# Side-chain replacements in a minibinder against Paenibacillus larvae phospholipase A(2)

The target is phospholipase A(2) from Paenibacillus larvae.

Target sequence: MFQLLKGAHITGERLEDLLRQLHAKEEFQLLVGELKEKVSLTADDLVVRKAYHGDMELETQIVTLYYVLLADKEEKVLIRYATTDEEILKEELHAQAVIRVDGKHQLHKFEVTDFTVSSMIVDQNYTETEVAIPQQDLHHDPSYTPGEMKDAVQTQVWWLGDGCLPGGYQHCGGNCGYGRKHGGGTPINLTDQCCVLHDSCYDDAAEGKIRKCKCDAMLIDCVNENDDGSWAAIGIRLYFALKAC

Starting binder sequence: NKKLSKKERERFIRKLRRKLWRKVFMYLFGYVKEEDRDDLYMEIIYIEKLIIYLKKQGEEDDRQ

The two are predicted to dock like this:
Amino acid sequence: MFQLLKGAHITGERLEDLLRQLHAKEEFQLLVGELKEKVSLTADDLVVRKAYHGDMELETQIVTLYYVLLADKEEKVLIRYATTDEEILKEELHAQAVIRVDGKHQLHKFEVTDFTVSSMIVDQNYTETEVAIPQQDLHHDPSYTPGEMKDAVQTQVWWLGDGCLPGGYQHCGGNCGYGRKHGGGTPINLTDQCCVLHDSCYDDAAEGKIRKCKCDAMLIDCVNENDDGSWAAIGIRLYFALKAC
Amino acid sequence: NKKLSKKERERFIRKLRRKLWRKVFMYLFGYVKEEDRDDLYMEIIYIEKLIIYLKKQGEEDDRQ
């Protein structure tokens, strides 16, 4: 299920290679050409605002993502480029621009599909002179190498497989806990303590003393009462709520 | 409960994956109000579960 596992900002030679590849794409050139006609933009005016790569769990696999946000100096245009190593999502390439029409500003969106640029007006009475640049910043791990988490999925199937959750969990995950194949140390947080109780409940369920669905409901209640803000707590609330009997 | 053909199921999965990836990129890199983040995350999880369900259904149908 969806979780960003590890990632970093892209800098240096890797960023330069990514930008070189992006600028060489015909669809990118078509998008910039359309923007030049409408906003008096040159390609030399674009600067990188964000560049990020990371490994995420999506569905039942690990996917390596790449993201670049370009904008001009006046922030009247932004261009978003996203790609993954997953064939189905090859790339996303679109832009937003503030365009002055009849003394008013309009926010326009541009998309590229099959070498065709299309556009639409998102806001005819846009009150700002600039596009909104997302201020959200993701955790930066300088040790990150693209694709490194792919082996982690092979060793742990989330709640359906074998092994403790990433982050040093001792009781959360398949075969994880006291007397189990993995983990069984001191719980690392309140969520991990809830997983101690859940493991014990599953032991009783194997003896027919309680239903597994009741154990899962009790885990959700424990995590909600003891919310430590961990990614595991978020994942538990969502996964077991959707599984609930 | 209309059953989808193999081709229809694969097209629907592809459309759901495009929606999934756009929501994931919005969650990670977009402008999302703090009060809306949990709802967006729930949408992502629901789309993932639907894709997994359709893939499992297709595997059972293809074995017959």

All structures and effects of sequence changes described here are computed predictions, not measurements.

## K55->I

Binder K55, in helix 2, forms a salt bridge with target E59. Per the model, K55->I probably boosts affinity, and this design becomes the parent sequence. Isoleucine only grazes E59, but the binder shifts and its W21 gains packing against target A82 and E92. The benefit may come from this repositioning.

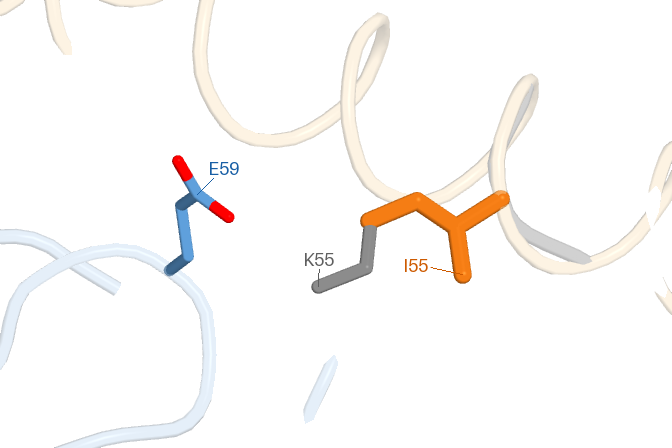
K55->I near target E59, with the old binder overlaid on the new pose, the old side chain gray, the new orange and target residues blue. Only one of the repeated predictions is pictured each time, with dashes for its possible hydrogen bonds; only those that persist from model to model count as bonds in the text.

## W21->F

Binder W21, in helix 1, contacts target M56, A82, T83, T84, L89 and E92 and hydrogen-bonds to the K90 backbone. Predicted binding after W21->F is greatly reduced, and the parent stands. No reliable pose emerges. Phenylalanine is smaller and lacks the indole NH, losses that this particular sequence apparently cannot absorb.

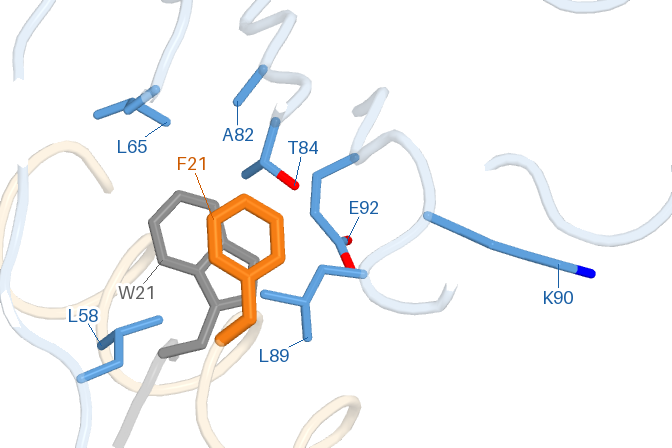
W21->F among target L65, A82, T84, L89, K90 and E92.

## R37->N

Binder R37, in helix 2, just brushes target Q136. The model classes affinity after R37->N as compromised, so the replacement is dropped. Asparagine makes no lasting contact, and binder W21 and F25 lose packing on target K90 and E92, respectively. Arginine's reach may help, though so faint a contact explains little.

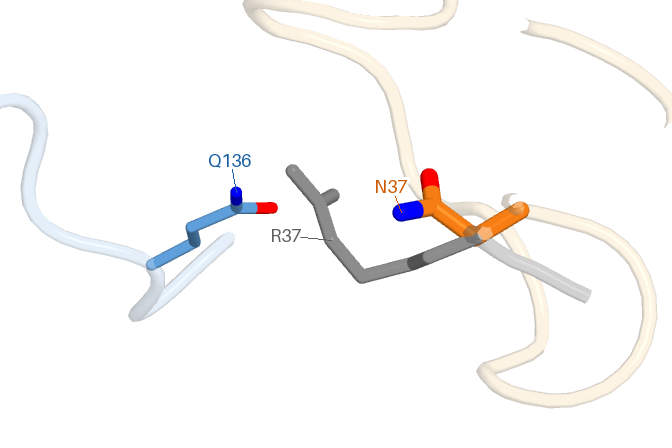
R37->N beside target Q136.

## F29->L

Binder F29, in helix 1, nestles among target Y52, L65, Y67 and L138. Binding after F29->L is predicted to be much weaker, and the parent is kept. The binder adopts a different pose in which leucine has no stable contact. This hydrophobic pocket probably needs phenylalanine's size and flat shape.

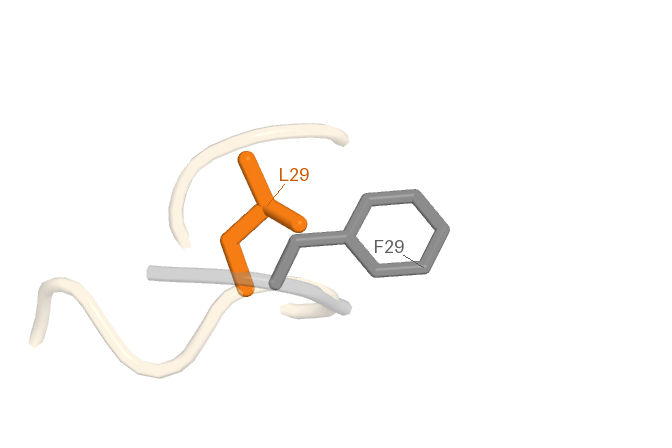
F29->L, with the old binder overlaid on the new pose and no target residue near enough to draw.

## R18->K, F29->M and Y41->L

Binder R18 lies against the like-charged target K90, F29 fills its pocket, and Y41 rests on target F2 and hydrogen-bonds to its backbone. By the model's reckoning, this variant binds far more weakly than the parent, which remains. It has no dependable pose. Losing the F29 ring again is a plausible cause, but the three effects cannot be separated.

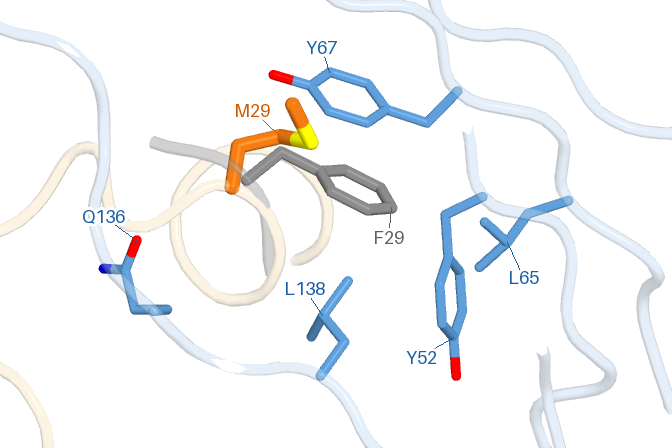
F29->M near target Y52, L65, Y67 and L138, with the variant overlaid on the earlier pose.

## F25->V

Binder F25, in helix 1, touches target Y67, A82, E92 and H94. The model suggests that F25->V raises affinity, and it joins the parent sequence. Valine keeps only Y67 and A82. As the pose shifts, binder R18 forms a salt bridge with target E92, and binder W21 reaches target L65. A smaller hydrophobic group may let the helix settle better against the target's strands.

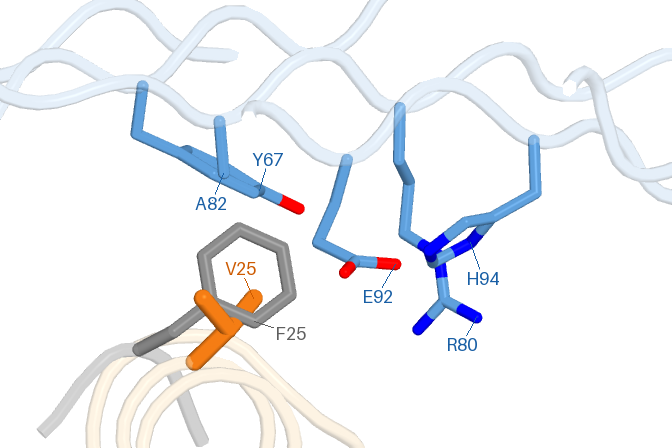
F25->V among target Y67, R80, A82, E92 and H94.

## R22->H, F29->Y and K49->Q

Binder R22 forms salt bridges with target E92 and E111, F29 occupies its pocket, and K49 touches target M1. Predicted binding after these replacements is sharply reduced, and none is kept. In a shifted pose, histidine hydrogen-bonds to E92, tyrosine retains the pocket contacts, and glutamine meets target V157 and W159. The lost salt bridges or the added hydroxyl could be costly, but neither is tested alone.

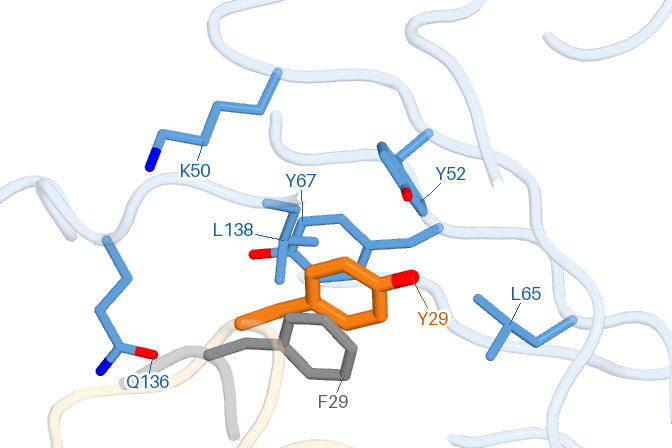
F29->Y among target Y52, L65, Y67 and L138.

## R22->N, L28->M and G30->Q

Binder R22 pairs with target E92 and E111, and binder L28 contacts target F2, L4 and L138. In the binder's loop, the G30 backbone hydrogen-bonds to target Q136. Modelled affinity for this trio is severely compromised, leaving the parent in place. The pose moves: asparagine merely rests on E92, methionine trades L138 for target L65, and glutamine meets target R80 while the Q136 bond disappears. Glycine's flexibility may matter, although no single replacement can be blamed.

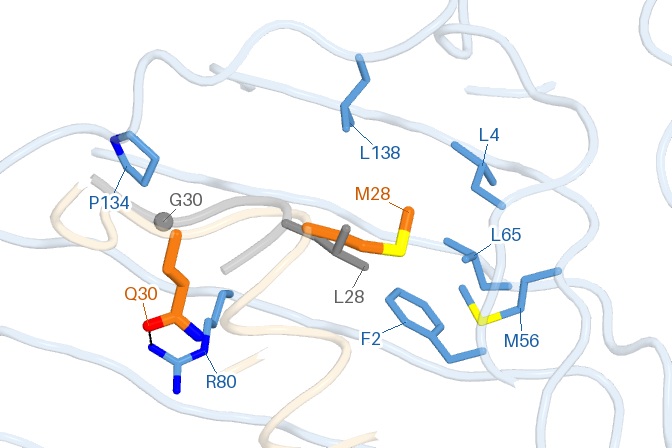
L28->M and G30->Q near target F2, L4, L65, R80 and L138.

## R18->Y, W21->F and Y46->D

Binder R18 pairs with target E92, W21 spans the patch around target A82, and Y46 has no persistent contact. Binding after these replacements is predicted to be stronger, and all three enter the parent. Tyrosine lies against target K90, phenylalanine contacts target L65, A82, T83, T84 and K90, and aspartate makes no steady contact. Binder I55 also reaches target L242. W21->F alone was very damaging earlier, so its effect seems to depend on context, perhaps on neighboring binder V25 or Y18. Credit belongs to the combination.

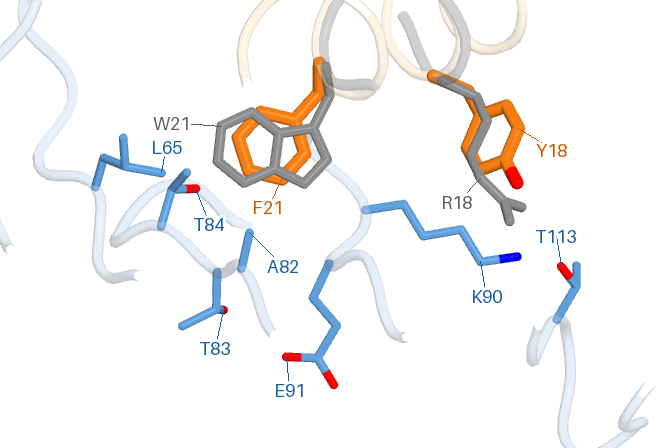
W21->F and R18->Y near target L65, A82, T83, T84 and K90.

## L20->N, I45->V and K49->R

Binder L20 contacts target L58, binder I45 contacts target M1, and binder K49 now has no regular partner. The model rates this variant a far weaker binder than the parent, and it is discarded. No credible pose results. Putting polar asparagine against L58 is a likely liability, though the other replacements may contribute.

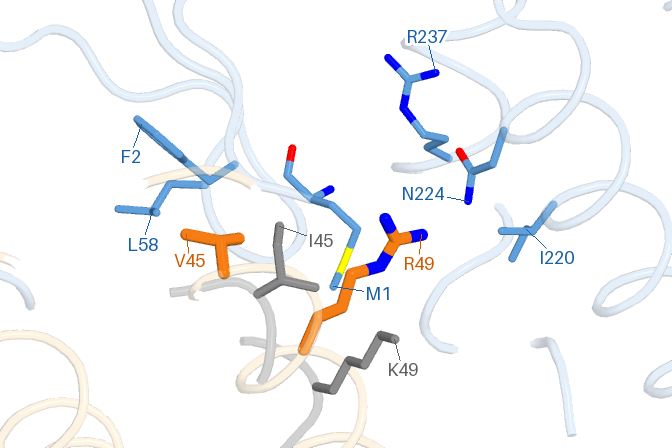
I45->V and K49->R near target M1, F2 and L58, with the variant overlaid on the earlier pose.

## Y41->K

Binder Y41, in helix 2, packs against target F2 and hydrogen-bonds to its backbone. Per the model, Y41->K probably leaves affinity about the same, so the parent keeps tyrosine. Lysine loses the bond but still lies on F2, while binder Y31 gains contacts with target A132 and I133. Lysine's hydrocarbon stem may suffice here.

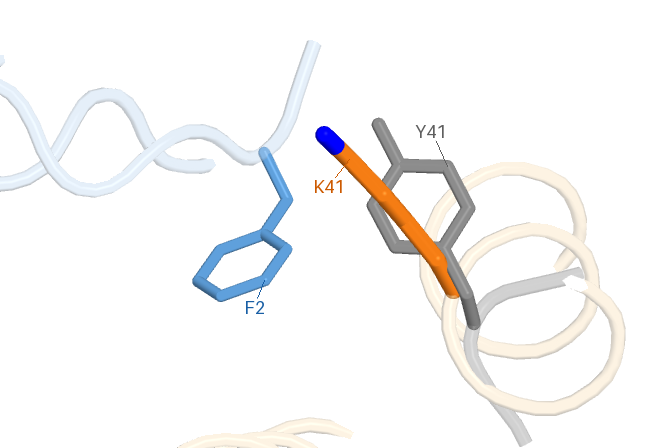
Y41->K beside target F2.

## I45->L

Binder I45, in helix 2, rests on target M1. Predicted binding after I45->L is essentially unchanged, and isoleucine stays. Leucine makes the same contact, suggesting that this site accepts either branching pattern.

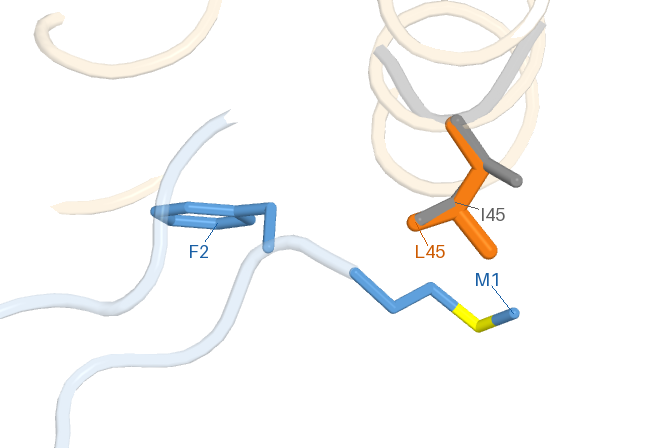
I45->L beside target M1 and F2.

## E48->L

Binder E48, in helix 2, touches target M1, F2, L58 and E59 and hydrogen-bonds to the backbones of F2 and E59. The model classes affinity after E48->L as badly compromised, and the parent is retained. Leucine holds no contact, the pose shifts, and binder R17 loses its salt bridge with target E59. The carboxylate probably anchors two target loops through bonds that leucine cannot make.

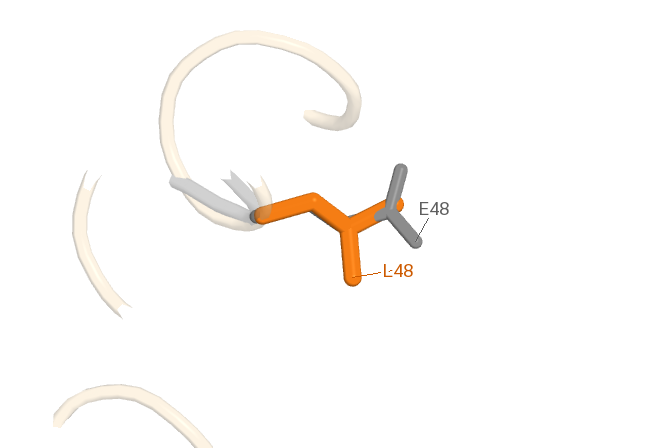
E48->L, with the old binder overlaid on the new pose and no target residue within drawing range.

## M26->E

Binder M26, in helix 1, only skims target R80. Binding after M26->E is predicted to be much the same, so the replacement is not adopted. Glutamate forms a salt bridge with R80, whose value may be offset by the cost of shedding water from both charges.

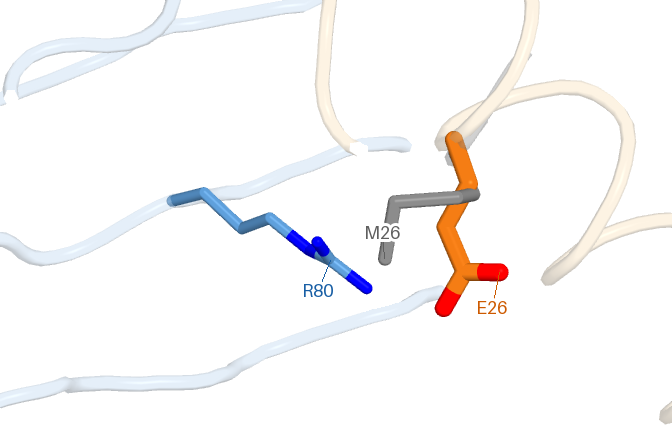
M26->E beside target R80.

## R22->N

Binder R22, in helix 1, touches target E92 and pairs with target E111, but sits near the like-charged target K109. By the model's reckoning, R22->N binds about as well as the parent, which keeps arginine. Asparagine hydrogen-bonds to E92, possibly compensating for the salt bridge. This points toward L28->M or G30->Q as the liability in the earlier trio, although the parent has since changed.

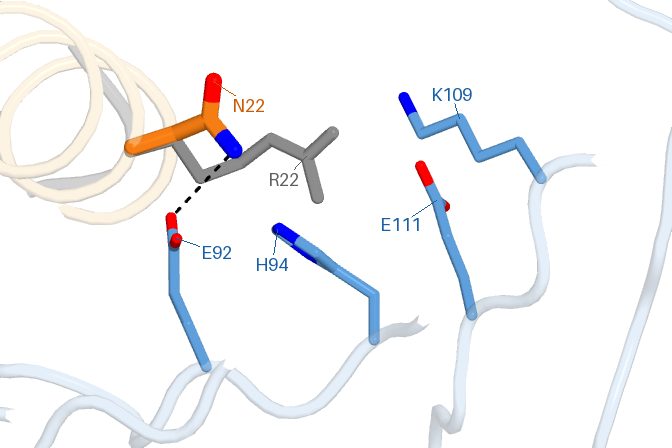
R22->N among target E92, H94, K109 and E111.

## Y18->S

Binder Y18, in helix 1, leans on target K90. The model suggests that Y18->S hardly alters affinity, and tyrosine remains. Serine scarcely reaches target K90 and E92, so the ring's packing appears dispensable.

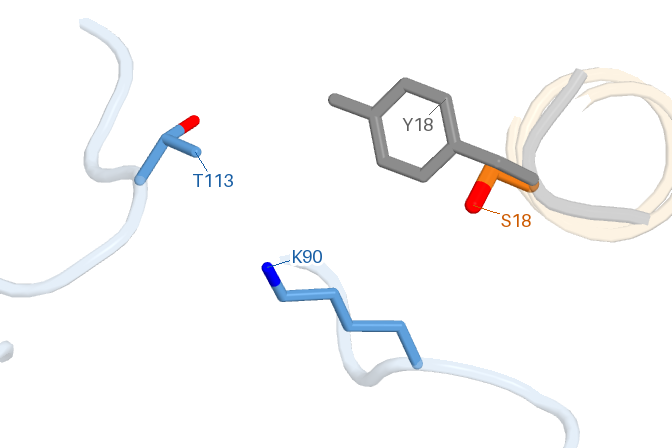
Y18->S near target K90 and T113.

## The final design and the target's preferences

The best design carries R18->Y, W21->F, F25->V, Y46->D and K55->I. It has a confidently modelled interface and is predicted to bind far better than the starting sequence.

Final binder sequence: NKKLSKKERERFIRKLRYKLFRKVVMYLFGYVKEEDRDDLYMEIIDIEKLIIYLIKQGEEDDRQ

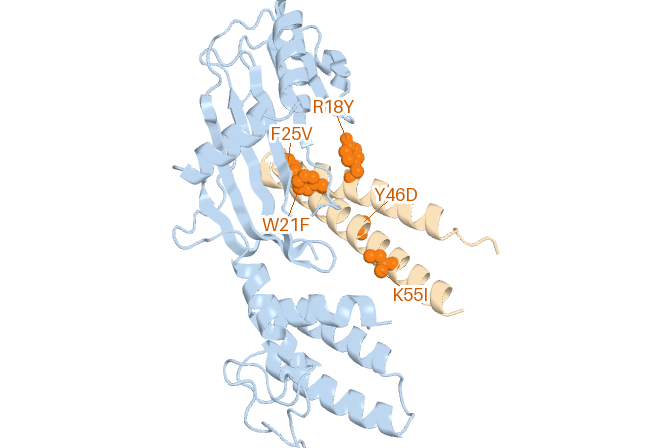
The final complex, with the target pale blue, the binder pale orange and the changed side chains as orange spheres.

The predictions favor a hydrophobic face on binder helix 1. This means phenylalanine at 29 for the pocket of target Y52, L65, Y67 and L138, and an aromatic ring at 21 with compact valine at 25 around target A82. Binder L20, V24 and L28 cover target L58, M56, F2 and L4. In helix 2, they favor glutamate at 48 to bond with the target's F2 and E59 backbones, the long arginine at 37, and isoleucine over lysine at 55.

Binder positions 18, 22, 26, 41 and 45 each tolerate an alternative, and a salt bridge with target R80 brings no evident gain. The predictions argue against leucine at binder 29 or 48, and against shrinking binder W21 without regard to its neighbors. Binder L20, L28 and G30 are best left alone, though the evidence for them comes only from combined replacements.